# Designing a minibinder for a helix-turn-helix regulator

The target is a helix-turn-helix transcriptional regulator from the FCB group of bacteria, and the sequence used here may be just one of its domains.

Target sequence: MEEAYLEKPSLTKREMTILQEIALGRTTPQIAADLGLSPETVKWYRKQMLAKFSATTSAEMVRKAADYRLLQ

Starting binder, 73 residues: SAEEEIRKALLDDRLYKALIIARENGLSFSEAFELVSRILEYLEDQGIITEEEANKRIDAVMAILKAAEEEDQ

Computed backbone of the complex, before any changes:
Amino acid sequence: MEEAYLEKPSLTKREMTILQEIALGRTTPQIAADLGLSPETVKWYRKQMLAKFSATTSAEMVRKAADYRLLQ
Amino acid sequence: SAEEEIRKALLDDRLYKALIIARENGLSFSEAFELVSRILEYLEDQGIITEEEANKRIDAVMAILKAAEEEDQ
Repeated sequence: MEEAYLEKPSLTKREMTILQEIALGRTTPQIAADLGLSPETVKWYRKQMLAKFSATTSAEMVRKAADYRLLQ
Repeated sequence: SAEEEIRKALLDDRLYKALIIARENGLSFSEAFELVSRILEYLEDQGIITEEEANKRIDAVMAILKAAEEEDQ
């Protein structure tokens, strides 16, 4: 079994910030405004983060992130 | 090394050059974006560029990679 599957995802600094915003229920336009990034960039980060967590929804990703203790 | 050349290009705000080097070294769209964005975050952490500058460059890199991906299809 690949060790990477069993390890918590490695997130960039901006991905960690976006994760916290998603857990607060913010939308892509709100996150973009808060971070000073384009909505297109935020959409891409969200897509990559879902893949990193092997999640299909933001709710699933947030639950997994909490299990990994990645949320404050 | 390719990573060193990418870092030098990013210091000079030469985003196209950095991405060309990444693509020539076989990095996928997602791999190139993550590498470049991590280097930009490093430059930000070192105080070499501001958070605002890093954000602008990340957005520009995304736009460049998206345009290149669409041409490949």

The site on the target combines an aromatic patch, W44 and Y45, with the positively charged K13, R14 and K52 and with polar loop residues such as S10, T12 and S38. The binder faces it with helices 3 and 4.

All structures and outcomes here are computed predictions, and none is measured. Each step makes one substitution in the working design, the best binder so far.

## Step 1: E41Q

What happens when glutamate 41, on binder helix 3, becomes a neutral glutamine?

Predicted affinity falls. The glutamate rests against target K13 and R14, hydrogen-bonds to their backbone and forms a salt bridge with R14. Glutamine still hydrogen-bonds to R14 but loses the bridge and the K13 backbone bond, while binder E44 and D45 lose their salt bridges to K13. This basic patch seems to favor a negative charge.

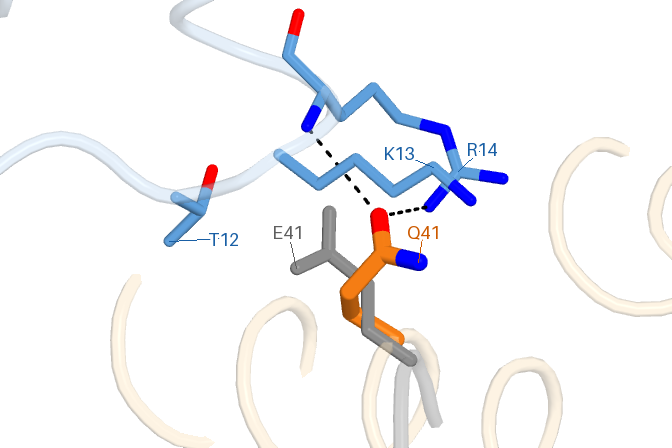
E41Q, with the old side chain in gray, the new one in orange and target T12, K13 and R14 in blue. Here and below, any dashes link polar atoms that lie close in one sampled model; only those that persist from model to model count as bonds in the text.

## Step 2: F33L

How does leucine compare with phenylalanine at binder position 33, on helix 3?

The modelled interface deteriorates. Phenylalanine lies against both W44 and Y45 of the target, whereas leucine reaches only W44. Binder S30 gains a hydrogen bond to target Q48, but the ring's broader coverage of the aromatic patch probably matters more.

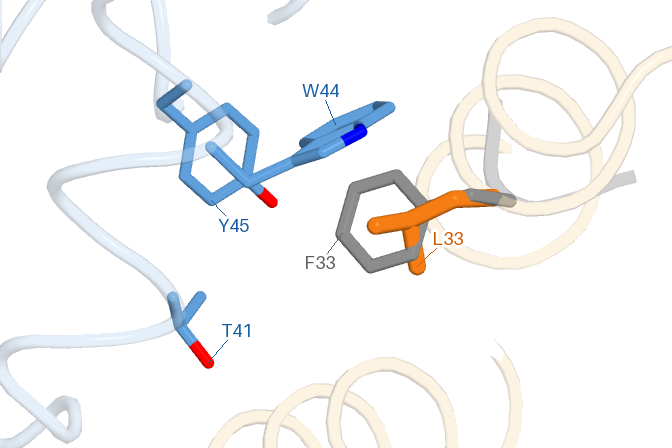
F33L beside target T41, W44 and Y45.

## Step 3: F29L

What does the same exchange do at binder position 29, a turn earlier?

Predicted binding is stronger, and F29L joins the working design. Phenylalanine presses on target W44, while leucine only grazes it. The contacts alone do not explain the gain.

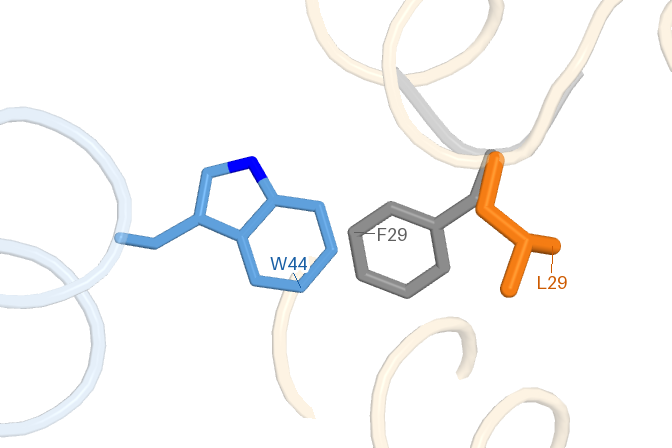
F29L next to target W44.

## Step 4: E34S

What follows when the binder's E34, on helix 3, is shortened to serine?

The substitution is predicted to diminish binding. Glutamate forms a salt bridge with target K52, although it also sits near the like-charged target E15. Serine makes no lasting contact, and binder R38 loses its hydrogen bonds to target S10 and its packing against T12. Losses at either binder position could contribute.

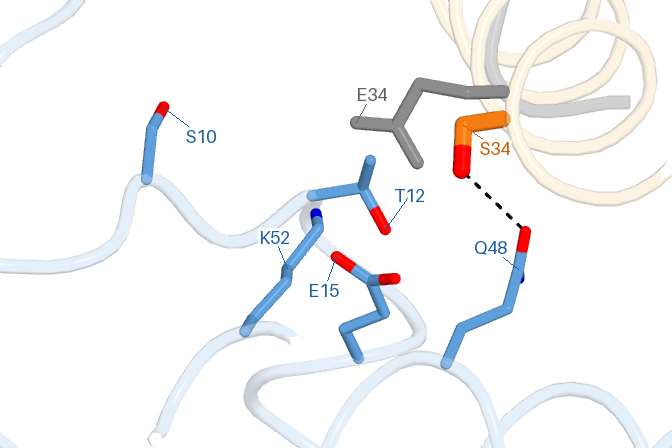
E34S with target S10, T12, E15, Q48 and K52.

## Step 5: E34Q

How does glutamine, close to glutamate in size, fare at this position?

It is inferior to the working design by the score. The salt bridge gives way to glancing contact with target E15, Q48 and K52, and binder R38 again lets go of target S10 and T12. Matching glutamate's length is apparently not enough.

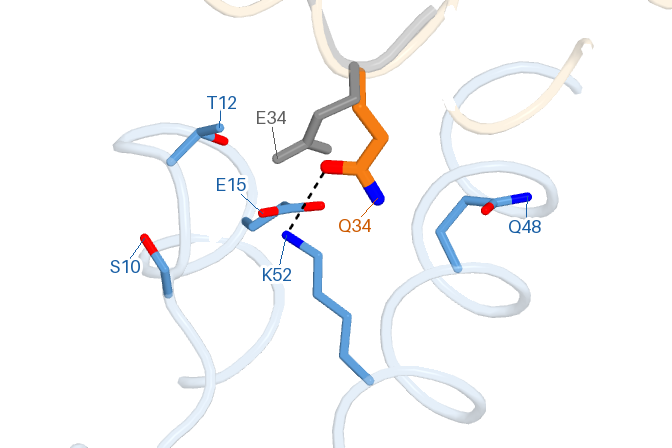
E34Q amid target S10, T12, E15, Q48 and K52.

## Step 6: D45Q

What is the effect of glutamine in place of aspartate 45, late in binder helix 3?

Predicted binding is weaker. Aspartate pairs with the charge of target K13, while glutamine finds no steady partner. Binder R38 also loses its hydrogen bonds to target S10, though binder K66 gains packing against target E40. The missing salt bridge is a plausible cause.

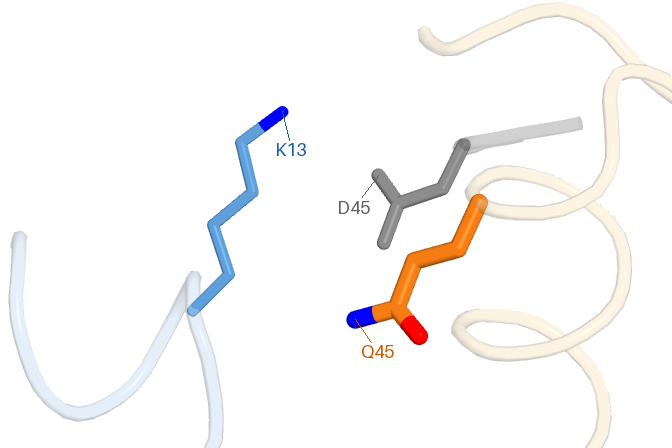
D45Q near target K13.

## Step 7: M62V

On binder helix 4, what comes of trading methionine 62 for valine?

The modelled interface improves, so the working design now carries M62V alongside F29L. Methionine touches target E40, T41 and W44, and valine keeps T41 and W44. New contacts appear elsewhere: binder F33 meets target Q48, binder E69 meets target W44, and binder N55 hydrogen-bonds to the backbone of target G36. A compact side chain may let the surrounding surfaces settle together.

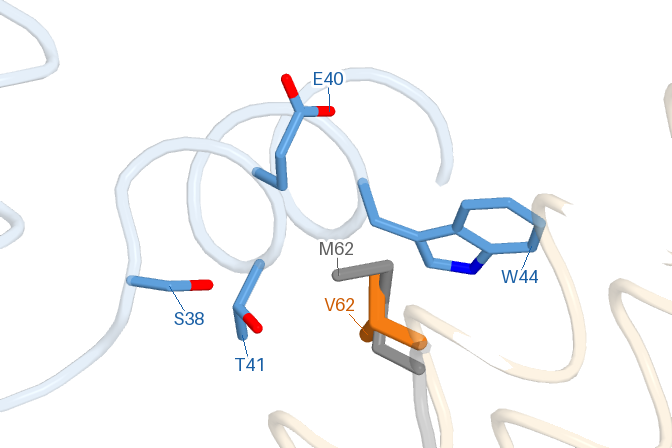
M62V facing target S38, E40, T41 and W44.

## Step 8: E41N

How does asparagine perform at binder position 41?

Predicted affinity falls. This short amide touches target K13 and hydrogen-bonds to R14, but glutamate's backbone bonds and salt bridge are gone. It probably lacks both the reach and the charge for them.

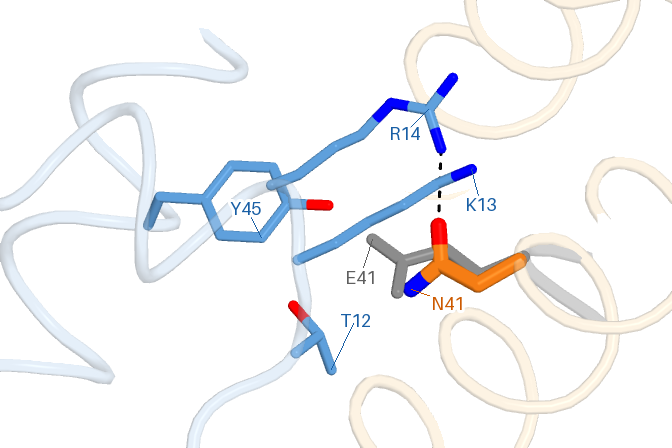
E41N with target T12, K13, R14 and Y45.

## Step 9: E41A

What if binder E41 is trimmed to alanine?

The modelled interface deteriorates. Alanine touches target T12 and makes none of glutamate's polar bonds to K13 and R14. Binder S30 also loses its hydrogen bonds to target Q48. Added packing by binder E34, S37 and I58 does not appear to compensate.

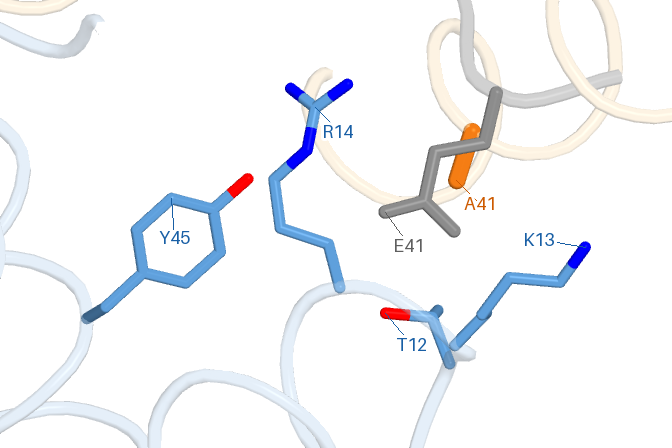
E41A beside target T12, K13, R14 and Y45.

## Step 10: E34R

What does reversing the charge at binder position 34 do?

Predicted binding is about the same, and the working design keeps E34. Arginine lies against target Q48, giving up the K52 salt bridge but ending the like-charge encounter with E15. Binder S30 loses its bonds to target Q48, while binder E41 gains bonds to target T12 and Y45.

The K52 bridge therefore seems replaceable. Binder R38 loses its bond to the target S10 backbone but stays against T12, which may help explain why arginine is tolerated where serine and glutamine are not.

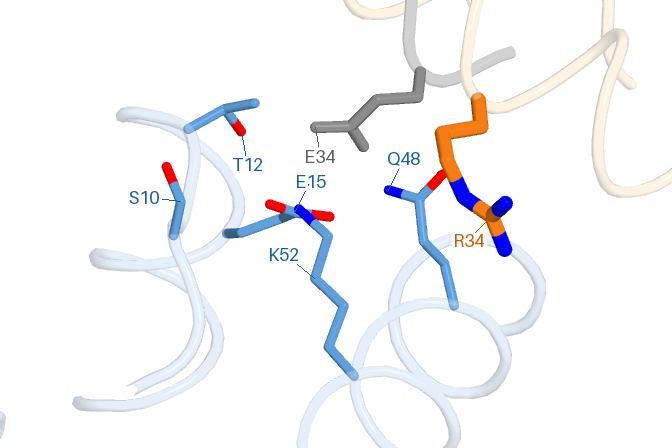
E34R among target S10, T12, E15, Q48 and K52.

## Step 11: Q46N

What results from shortening glutamine 46, on binder helix 3, to asparagine?

Predicted affinity is essentially unchanged, and Q46 stays. Neither amide holds a contact with the target, which fits the neutral result.

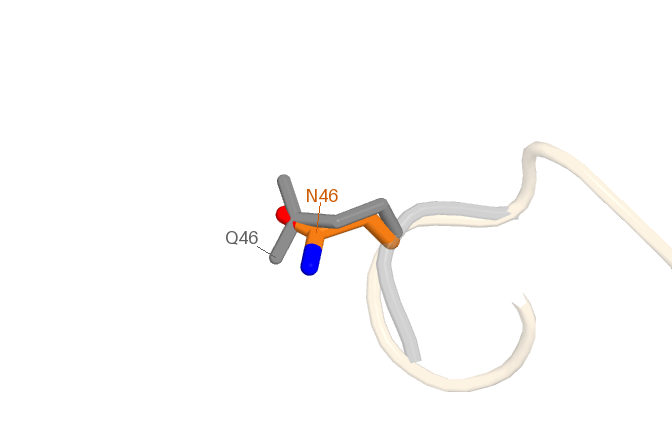
Q46N, with no target residue near enough to draw.

## Step 12: E41W

How does the interface respond to tryptophan at binder position 41?

Predicted binding is far weaker. Tryptophan leans on target R14 and hydrogen-bonds to Y45, but forfeits glutamate's salt bridge and backbone bonds. Binder R38 loses its bonds to target S10, and binder S30 loses a bond to target Q48, although binder S37 gains contact with target Y45. The bulky ring likely compounds the loss of charge by disturbing its neighbors.

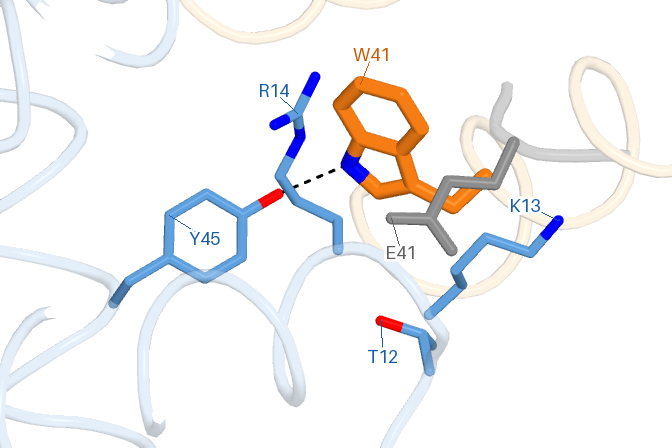
E41W against target T12, K13, R14 and Y45.

## Step 13: R38K

What changes when lysine replaces arginine 38 on binder helix 3?

The exchange is predicted to diminish binding. Lysine keeps the contact with target T12 and avoids arginine's closeness to the positive K52, but drops the hydrogen bonds to the side chain and backbone of target S10. Arginine's branched, donor-rich tip appears to supply something that charge alone cannot.

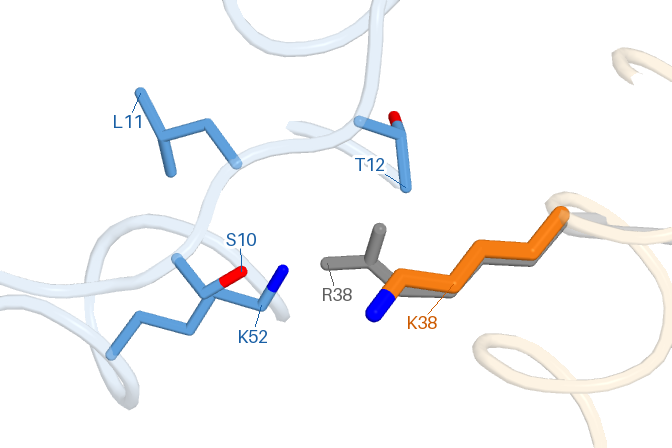
R38K near target S10, L11, T12 and K52.

## Step 14: E71A

What happens when glutamate 71, near the end of binder helix 4, becomes alanine?

The design is about level by the score, so E71 remains. Neither side chain engages the target steadily, and a new contact between binder K66 and target W44 brings no evident benefit.

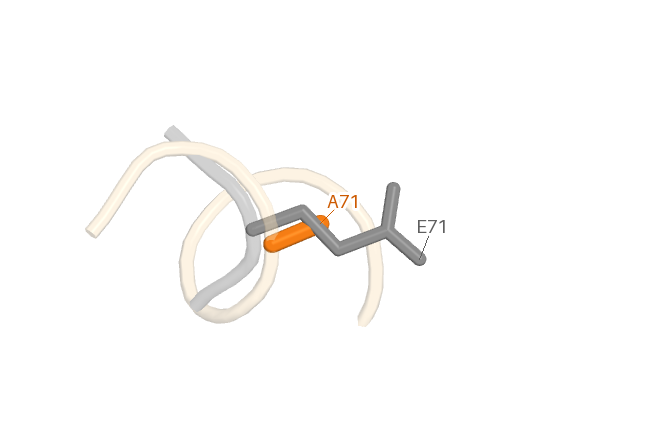
E71A, with no target residue within drawing distance.

## Step 15: I58W

How does tryptophan compare with isoleucine 58 on binder helix 4?

Predicted affinity falls sharply. Both residues sit against target R14 and Y45, and tryptophan even adds a hydrogen bond to Y45. However, salt bridges break between binder E41 and target R14 and between binder E44 and target K13, and binder R38 loses its bond to the target S10 backbone. The larger ring may wedge this polar network apart.

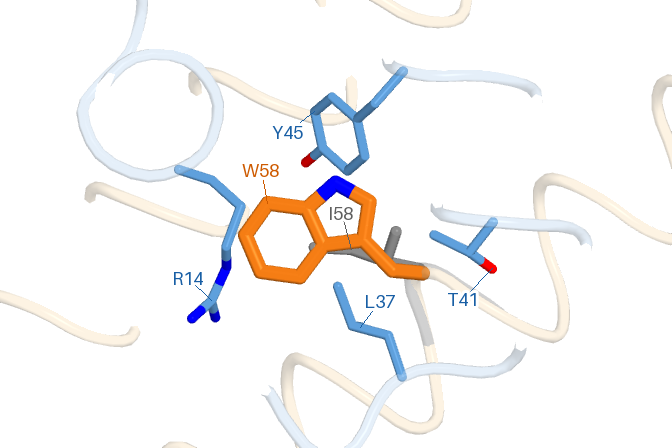
I58W with target R14, L37, T41 and Y45.

## Step 16: E41Q

What does glutamine at position 41 do in a binder that now carries F29L and M62V?

Predicted binding is weaker, as in step 1. Glutamine hydrogen-bonds to target R14 but lacks glutamate's salt bridge and its contacts with K13. Binder E44 also loses its bridge to target K13, and binder E69 its packing on target W44. The preference for an acid seems to hold in both backgrounds.

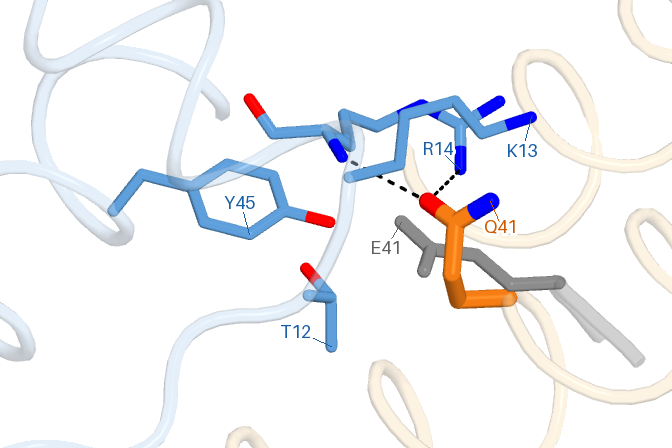
E41Q alongside target T12, K13, R14 and Y45.

## The design with F29L and M62V

The best design overall carries F29L and M62V. It is far superior to the starting binder by the score, and its interface is predicted with confidence.

Final binder: SAEEEIRKALLDDRLYKALIIARENGLSLSEAFELVSRILEYLEDQGIITEEEANKRIDAVVAILKAAEEEDQ

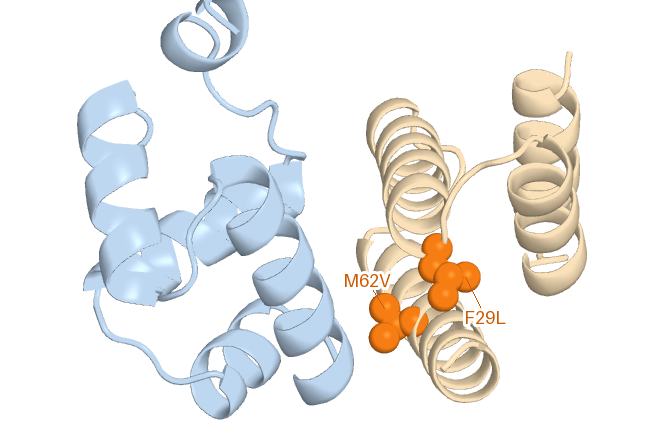
The whole final complex, with the target in pale blue, the binder in pale orange and the side chains changed by F29L and M62V as orange spheres.

## What this target wants from a binder

The predictions favor acidic side chains facing target K13 and R14. Binder E41 outperforms every replacement tried, and D45 is preferred to glutamine. Nearby, they favor arginine at binder position 38, where it hydrogen-bonds to target S10. Binder position 34 accepts glutamate or arginine better than serine or glutamine.

Around target W44 and Y45, the predictions favor hydrophobic residues of a particular size: on the binder, aromatic F33, moderate I58, compact V62 and leucine at position 29. Binder N55 and D59 add hydrogen bonds along target L35 to T41, and binder E44 and K66 add salt bridges, though no substitution tests these positions. The changes at binder positions 46 and 71, away from the target, matter little.

For stronger predicted binding, avoid neutralizing binder E41 or D45, replacing F33 with leucine or R38 with lysine, and above all placing a bulky tryptophan at position 41 or 58.